# A nanobody against a bacterial Fido domain-containing protein

The starting design is a nanobody (VHH) set against a helical patch and adjoining loop of a bacterial Fido domain-containing protein. All structures and effects described here are computed predictions, and real binding may differ.

Target: MIKNITVREIEYIAEKLAQEFFLINEYVADISSRPADVLEHCLSEAFQAIEKKFIYPDLLSRAGIFFYLMIKKSPFECCNKRIAVTTLLAFLFANNKWLMVDPRKLLRFSRWVGDSLPEFKEEVVMATEKFLRKHTVNLEG

Starting binder: QVQLQESGGGLVQPGGSLRLSCAASGSAIGLYYVGWYRQPPGKQREWVATIAASGETEYADSVKGRFAISRDNAKNTVYLQMNDLKPEDTAVYYCNAEEADDESWGQGTQVTVSS

Predicted structure:
């Protein structure tokens, strides 16, 4: 059974990233601040079930749409790509998976998702799932 | 996998203009970072211009103000408008399309700027 990441867990991650940015004297907008409902809608779409079947039934398909939505819907005031990457890793880790890829490549991939036009959503989500399948490993020994 | 075909090269006098086309097939060009590169005679391939998937453009210093990259997603084509051409612009021009993990190159089109 897939353990879905929660709104509270994502908010915790955003709060910790805000603390990190404050300590290194970067842009000081409240990173954890967010408009109502946007984050909740990202999760409701990614974890949607119809007739008791998930629309995205396996871990990596669900992670792919989740990552896409977190970037494109931008539920926080800033740093949504970093929040999306960190929460993606947390989501995979909670399900005994890890993304074995150069961090620079992962950030470039997140930038590409962000740069994509909305009309190519299906193509970008499919490419995201393909990327995750290529680079995800099991944590068990 | 996207396939790329350049066209529009040729012989032109200094000060002249050409428009190169990079026609894509097999995938939508709007998914890609698309770049123009050139290889002058006896030199290494060098970057000229890029259009991001978002539409944002970037240029090498040597061509700023003279060259303009553009994209027409409906025609699945990226263009390089080259104005005020100089003999040092003589090169084979290559189109490159890159998404996250994948890269494709065209075959190249010759541009010759000569009196």
């Amino acid at each position: 059974m897939i353990k879905n990441i929660t709104v509270r867990e994502i908010e915790y991650i955003a709060e910790k990233l805000a603390q990190e940015f404050f300590l290194i004297n970067e842009y000081v907008a409240d990173i954890s601040s967010r408009p109502a409902d946007v984050l909740e809608h990202c999760l409701s779409e990614a974890f949607q079930a119809i007739e008791k079947k998930f629309i995205y039934p396996d871990l990596l398909s669900r992670a792919g749409i989740f990552f896409y939505l977190m970037i494109k819907k931008s539920p926080f005031e800033c740093c949504n790509k970093r929040i999306a990457v960190t929460t993606l890793l947390a989501f995979l880790f909670a399900n005994n998976k890890w993304l074995m890829v150069d961090p620079r490549k992962l950030l470039r991939f997140s930038r590409w998702v962000g740069d994509s036009l909305p009309e190519f959503k299906e193509e970008v989500v499919m490419a995201t799932e393909k990327f995750l399948r290529k680079h995800t490993v099991n944590l068990e020994g | 996998q996207v396939q790329l075909q350049e066209s529009g090269g040729g012989l032109v006098q200094p000060g002249g203009s050409l428009r190169l086309s990079c026609a894509a097939s097999g995938s939508a060009i709007g998914l890609y970072y698309v770049g123009w590169y050139r290889q002058p005679p006896g030199k290494q391939r060098e970057w000229v211009a890029t259009i991001a998937a978002s539409g944002e453009t970037e240029y090498a210093d040597s061509v700023k103000g003279r060259f303009a990259i553009s994209r027409d997603n409906a025609k699945n084509t990226v263009y390089l408008q080259m104005n005020d051409l100089k003999p040092e612009d003589t090169a084979v021009y290559y189109c490159n399309a890159e998404e996250a993990d994948d890269e494709s190159w065209g075959q190249g089109t010759q541009v010759t700027v000569s009196s």

Numbering is sequential along each chain and follows no antibody scheme.

In CDR1, binder A28 and L31 rest on target F120, while binder Y33 meets target W112 and D115. CDR2 also leans on D115. In CDR3, binder E99 and A100 contact target W112, and binder E98 and D101 pair with the target's basic side chains.

## CDR2 and the surface around target D115

A53W enlarges a binder alanine that lies against target D115. This variant is predicted to bind far more loosely than the starting design, which remains the current lead. No reliable pose emerges; the indole may simply be too bulky here.

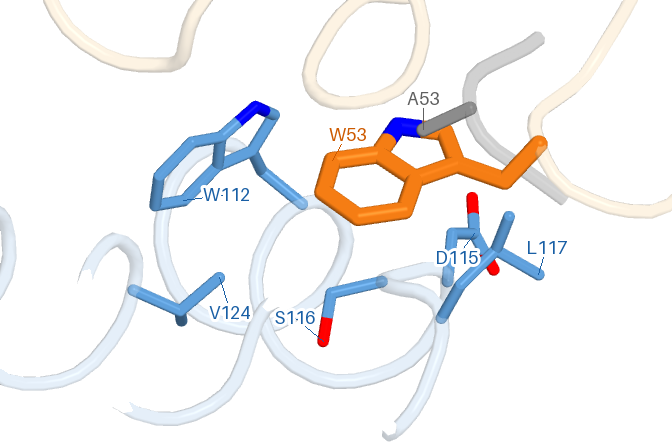
A53W near target W112, D115 and S116, with the old side chain gray, the new one orange and target residues blue. Here and below, any dashes link polar atoms that lie close in one sampled model; the description keeps to bonds found in a majority of the models.

A53N/S54E/A100F replaces binder A53 and S54, both against target D115, and binder A100, which touches target F109 and W112. The modelled interaction loses strength against the current lead. Its geometry is uncertain. Glutamate could be repelled by target D115, but no replacement can be singled out.

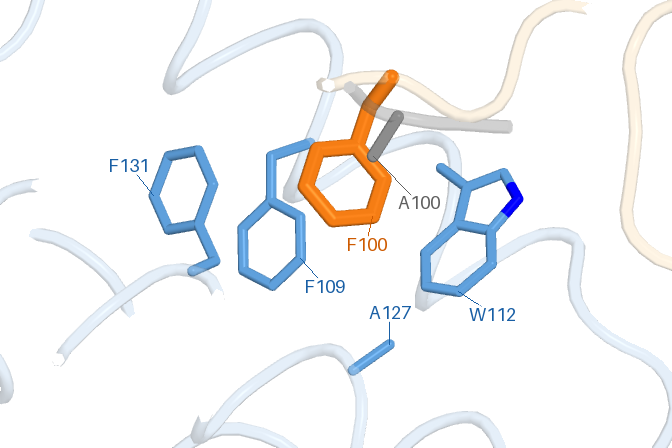
A100F beside target F109, W112 and F131.

## CDR1, CDR3 and the target's aromatics

G30Y/A100G/D101R alters binder G30, which grazes target F120, A100 on target F109 and W112, and D101, which contacts target F131 and forms salt bridges with K105 and K134. As a result, much predicted affinity is lost. The binder has no dependable placement, leaving added bulk, lost packing and reversed charge all as possible causes.

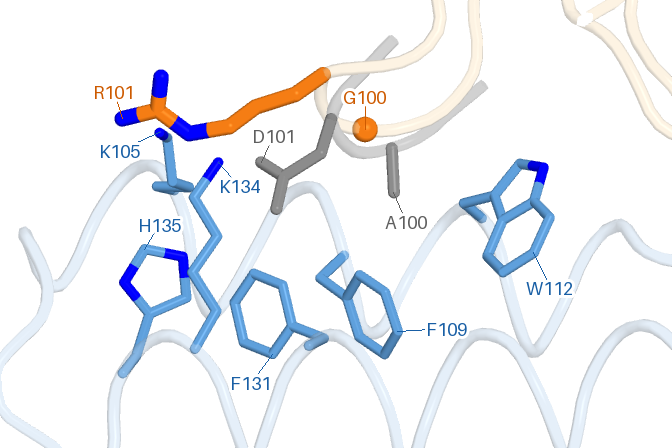
D101R and A100G overlaid on the earlier design's pose, near target K105, F109, W112 and K134.

G30T/L31Y/Y33E changes CDR1 alone. Binder G30 skims target F120, L31 contacts target F120 and E123 and makes a backbone hydrogen bond to W112, and Y33 lies on target W112 and hydrogen-bonds to D115. The variant is expected to bind much more loosely. Its pose is unresolved; trading an aromatic ring for a negative charge beside target D115 may contribute.

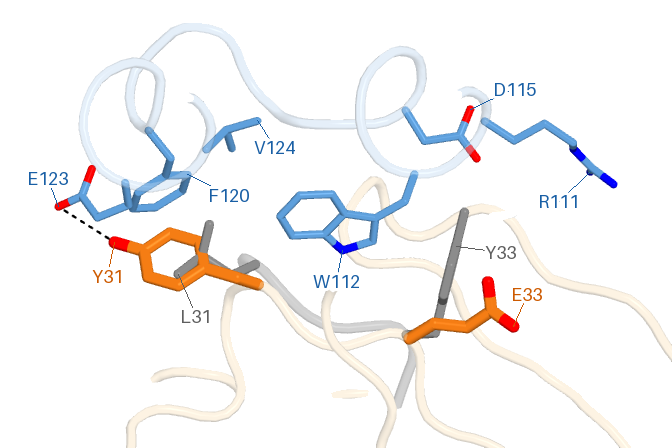
L31Y and Y33E among target W112, D115, F120 and E123.

## CDR3 at target R108

E98D shortens the binder glutamate that forms a salt bridge with target R108. The computed interaction gains strength, and this variant becomes the current lead. Binder D98 keeps the bridge, and binder A100 gains a backbone hydrogen bond to R108. The shorter acid plausibly draws the arginine toward the CDR3 backbone.

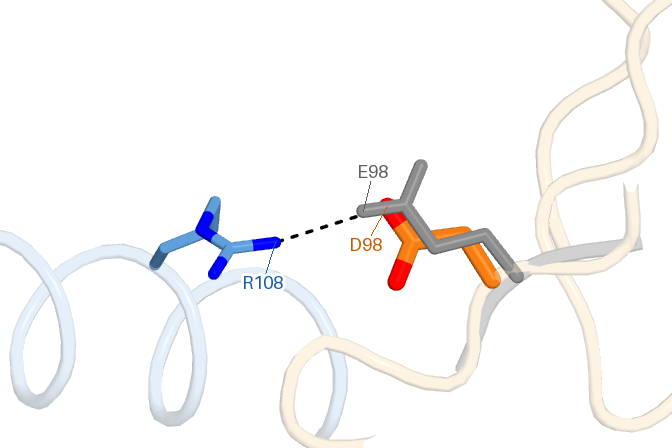
E98D beside target R108.

## The face centred on target W112

A53L extends the binder alanine resting on target D115. Predicted affinity is neither gained nor lost, and the replacement is set aside. Leucine reaches target W112 and S116 as well as D115, but binder S54 loses its packing and backbone hydrogen bond with D115. These effects may cancel.

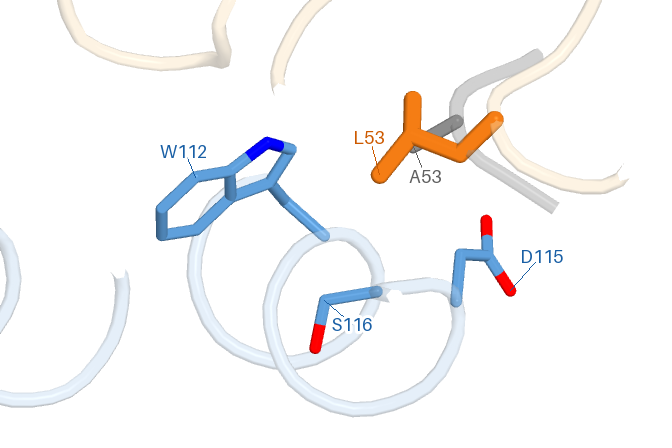
A53L with target W112, D115 and S116.

Y33W/A100P replaces binder Y33, on target W112 and D115, and binder A100, now against target R108, F109 and W112. The variant is predicted to bind much like the current lead, which stays. Binder W33 spreads over target R108, R111 and W112 and still hydrogen-bonds to D115. Proline, which has no backbone NH, retains the aromatic contacts but loses the hydrogen bond and packing with target R108, perhaps offsetting the larger ring.

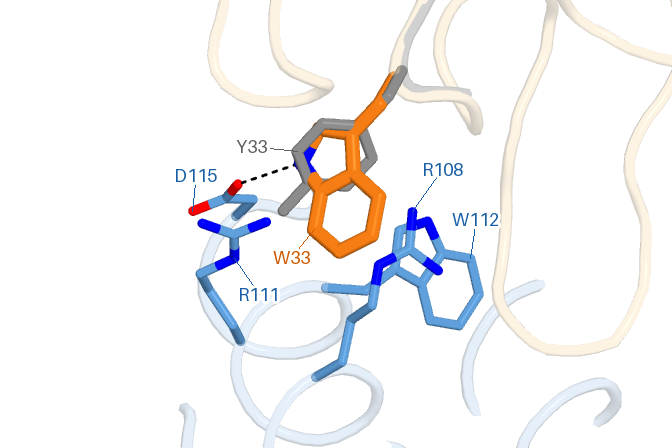
Y33W with target R108, R111, W112 and D115.

L31E/S54Q/D101N changes binder L31 at target W112, F120 and E123, S54 at target D115, and D101 at target K105, F109, F131 and K134. The modelled interaction loses a great deal of strength. No convincing pose is found. Placing glutamate on a largely hydrophobic patch beside target E123 is one plausible cause.

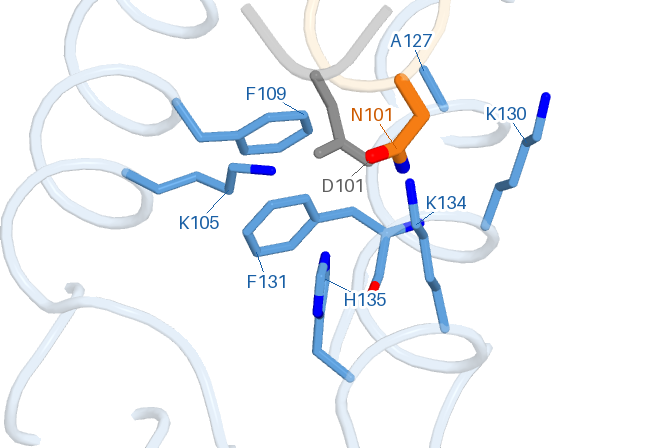
D101N overlaid on the earlier design's pose, near target K105, F131 and K134.

Y33F/E99Q/A100L replaces binder residues that all touch target W112; Y33 also hydrogen-bonds to target D115, and the A100 backbone to target R108. Predicted affinity falls sharply as a result. The new contacts cannot be trusted, but phenylalanine lacks the hydrogen-bonding hydroxyl, and leucine may crowd the space alanine fills.

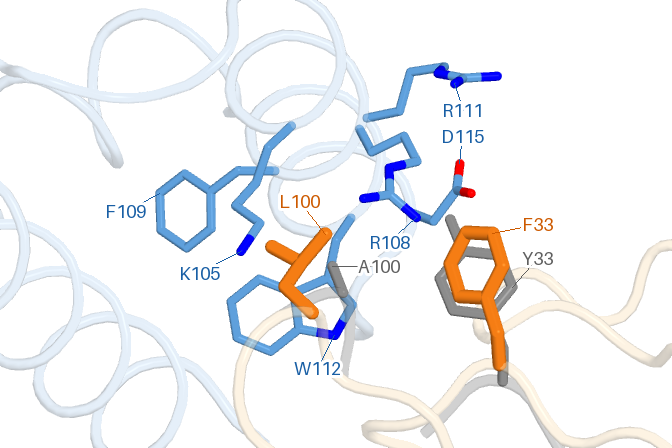
A100L and Y33F near target R108, F109, W112 and D115.

Y33W/A53L/A100P combines earlier replacements at binder Y33 (on target W112 and D115), A53 (on target D115) and A100 (on target R108, F109 and W112). This variant is predicted to bind more tightly and becomes the current lead, carrying E98D with it.

Binder W33, L53 and P100 repeat the contacts seen in the separate variants, and all touch target W112. Binder S54 loses its packing on target D115 but this time keeps the backbone hydrogen bond. Since A53L and Y33W/A100P are neutral apart, the benefit probably depends on how they fit together.

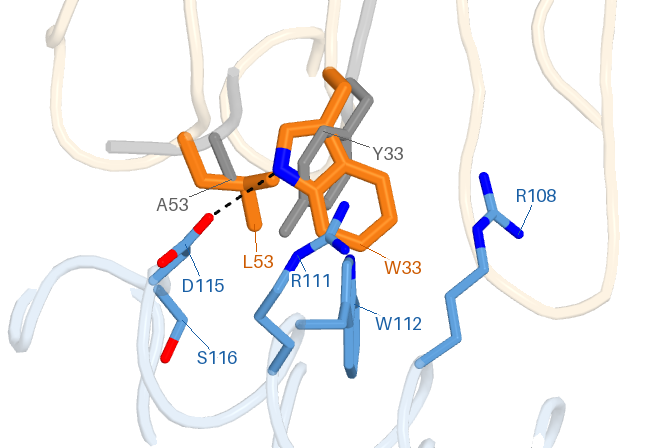
Y33W and A53L with target R108, R111, W112, D115 and S116.

## The edge at target D115 and L117

S54P/E99Q replaces binder S54, bonded backbone to backbone with target D115, and binder E99, which rests on target W112. The computed interaction keeps about the strength of the current lead, and neither replacement is retained. Proline trades the hydrogen bond for packing on D115, while glutamine stays on W112, suggesting that this bond and this charge are dispensable here.

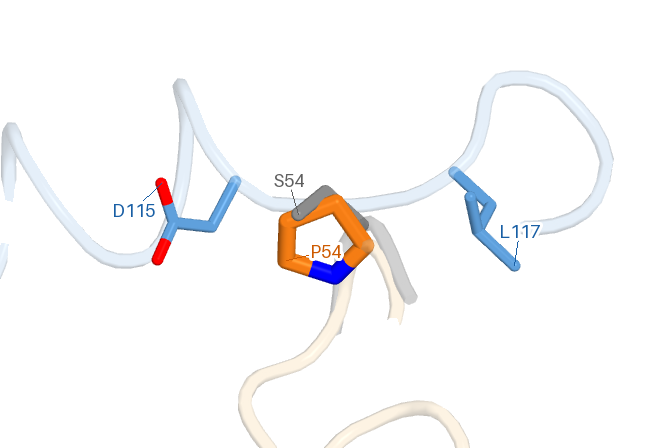
S54P beside target D115 and L117.

A52S adds a hydroxyl to a binder residue that only brushes target D115. Expected affinity is essentially unchanged, so the current lead stands. Serine remains just as peripheral, which may explain the tolerance, although binder W33 loses its contact with target R111.

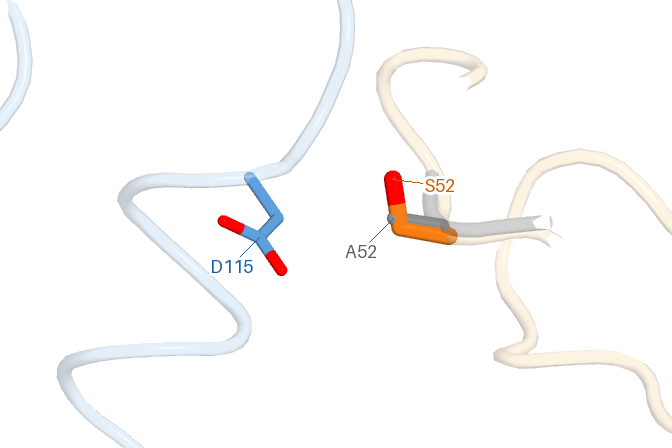
A52S beside target D115.

W33T/S54Y replaces the binder tryptophan spanning target R108, R111, W112 and D115, along with the serine bonded to the D115 backbone. The variant is predicted to bind more loosely and is dropped. Threonine makes no lasting target contact. Tyrosine lies on target D115 and L117 without the backbone bond, and binder P100 picks up target R108. These additions apparently cannot make up for the lost ring and hydrogen bonds.

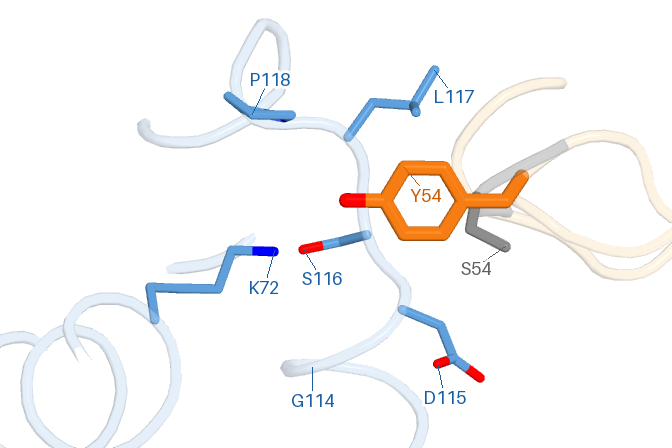
S54Y near target D115, S116, L117 and P118.

## The CDR3 and CDR1 flanks

D101R reverses the charge of a binder residue that now pairs with target K105 and touches target F131. The modelled interaction holds roughly the strength of the current lead, which keeps D101. Arginine only grazes target W112 and A127, so the salt bridge seems to matter little in this design. That cautions against blaming D101R alone for the G30Y/A100G/D101R result.

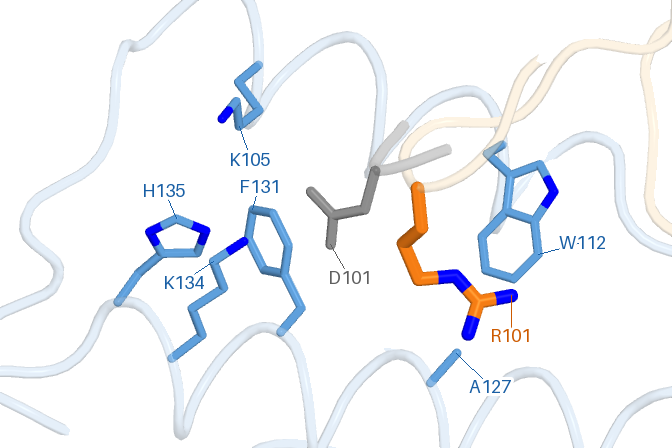
D101R among target K105, W112, A127 and F131.

A28L/E99N replaces binder A28, on target F120, and binder E99, on target W112. As a result, predicted affinity is gained, and the variant becomes the current lead. Leucine covers target E123 as well as F120. Asparagine stays on target W112 and adds a backbone hydrogen bond to target R108, while binder D101 loses its salt bridge to target K105. Either replacement, or both, could account for the gain.

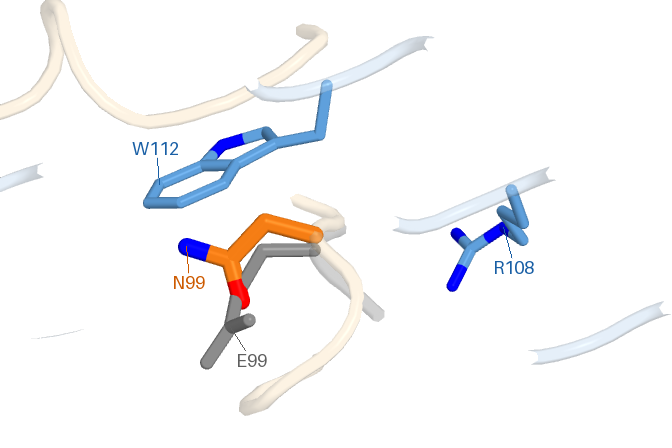
E99N beside target R108 and W112.

## The whole interface

The best design overall is A28L/Y33W/A53L/E98D/E99N/A100P. It is predicted to bind far more tightly than the starting design, with a confidently modelled interface in which binder framework residue N73 also touches target F120.

Final binder: QVQLQESGGGLVQPGGSLRLSCAASGSLIGLYWVGWYRQPPGKQREWVATIALSGETEYADSVKGRFAISRDNAKNTVYLQMNDLKPEDTAVYYCNADNPDDESWGQGTQVTVSS

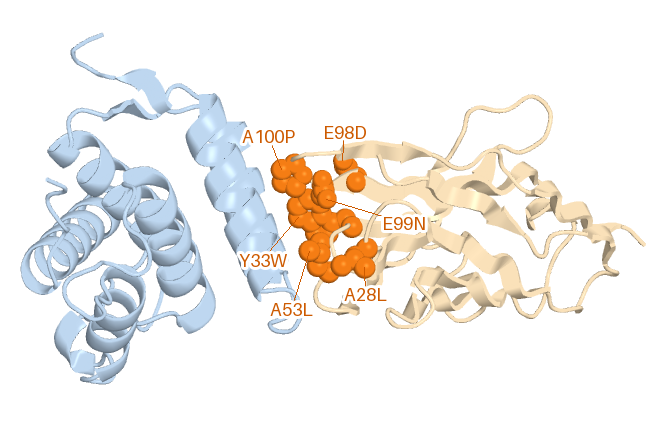
The final complex, with the target pale blue, the binder pale orange and side chains that differ from the start as orange spheres.

## What this target wants from a binder

The predictions favor surrounding target W112 with nonpolar side chains: leucine at binder 31, together with tryptophan at 33, leucine at 53 and proline at 100, the latter three as a set. Position 33 appears to need an aromatic that can also hydrogen-bond to target D115. Leucines at binder 28 and 31 suit the patch at target F120 and E123.

At target R108, the predictions favor a short acid at binder 98 and a nearby backbone hydrogen bond, supplied in the best design by N99. Binder 52, 54 and 101 each tolerate at least one replacement, and the salt bridge to target K105 looks optional.

The predictions argue against tryptophan at binder 53. They also disfavor variants with glutamate at binder 31, 33 or 54, near the target's own acids, with threonine or phenylalanine at 33, or with glycine, leucine or phenylalanine at 100. These latter warnings are less certain, because each replacement appears only alongside others.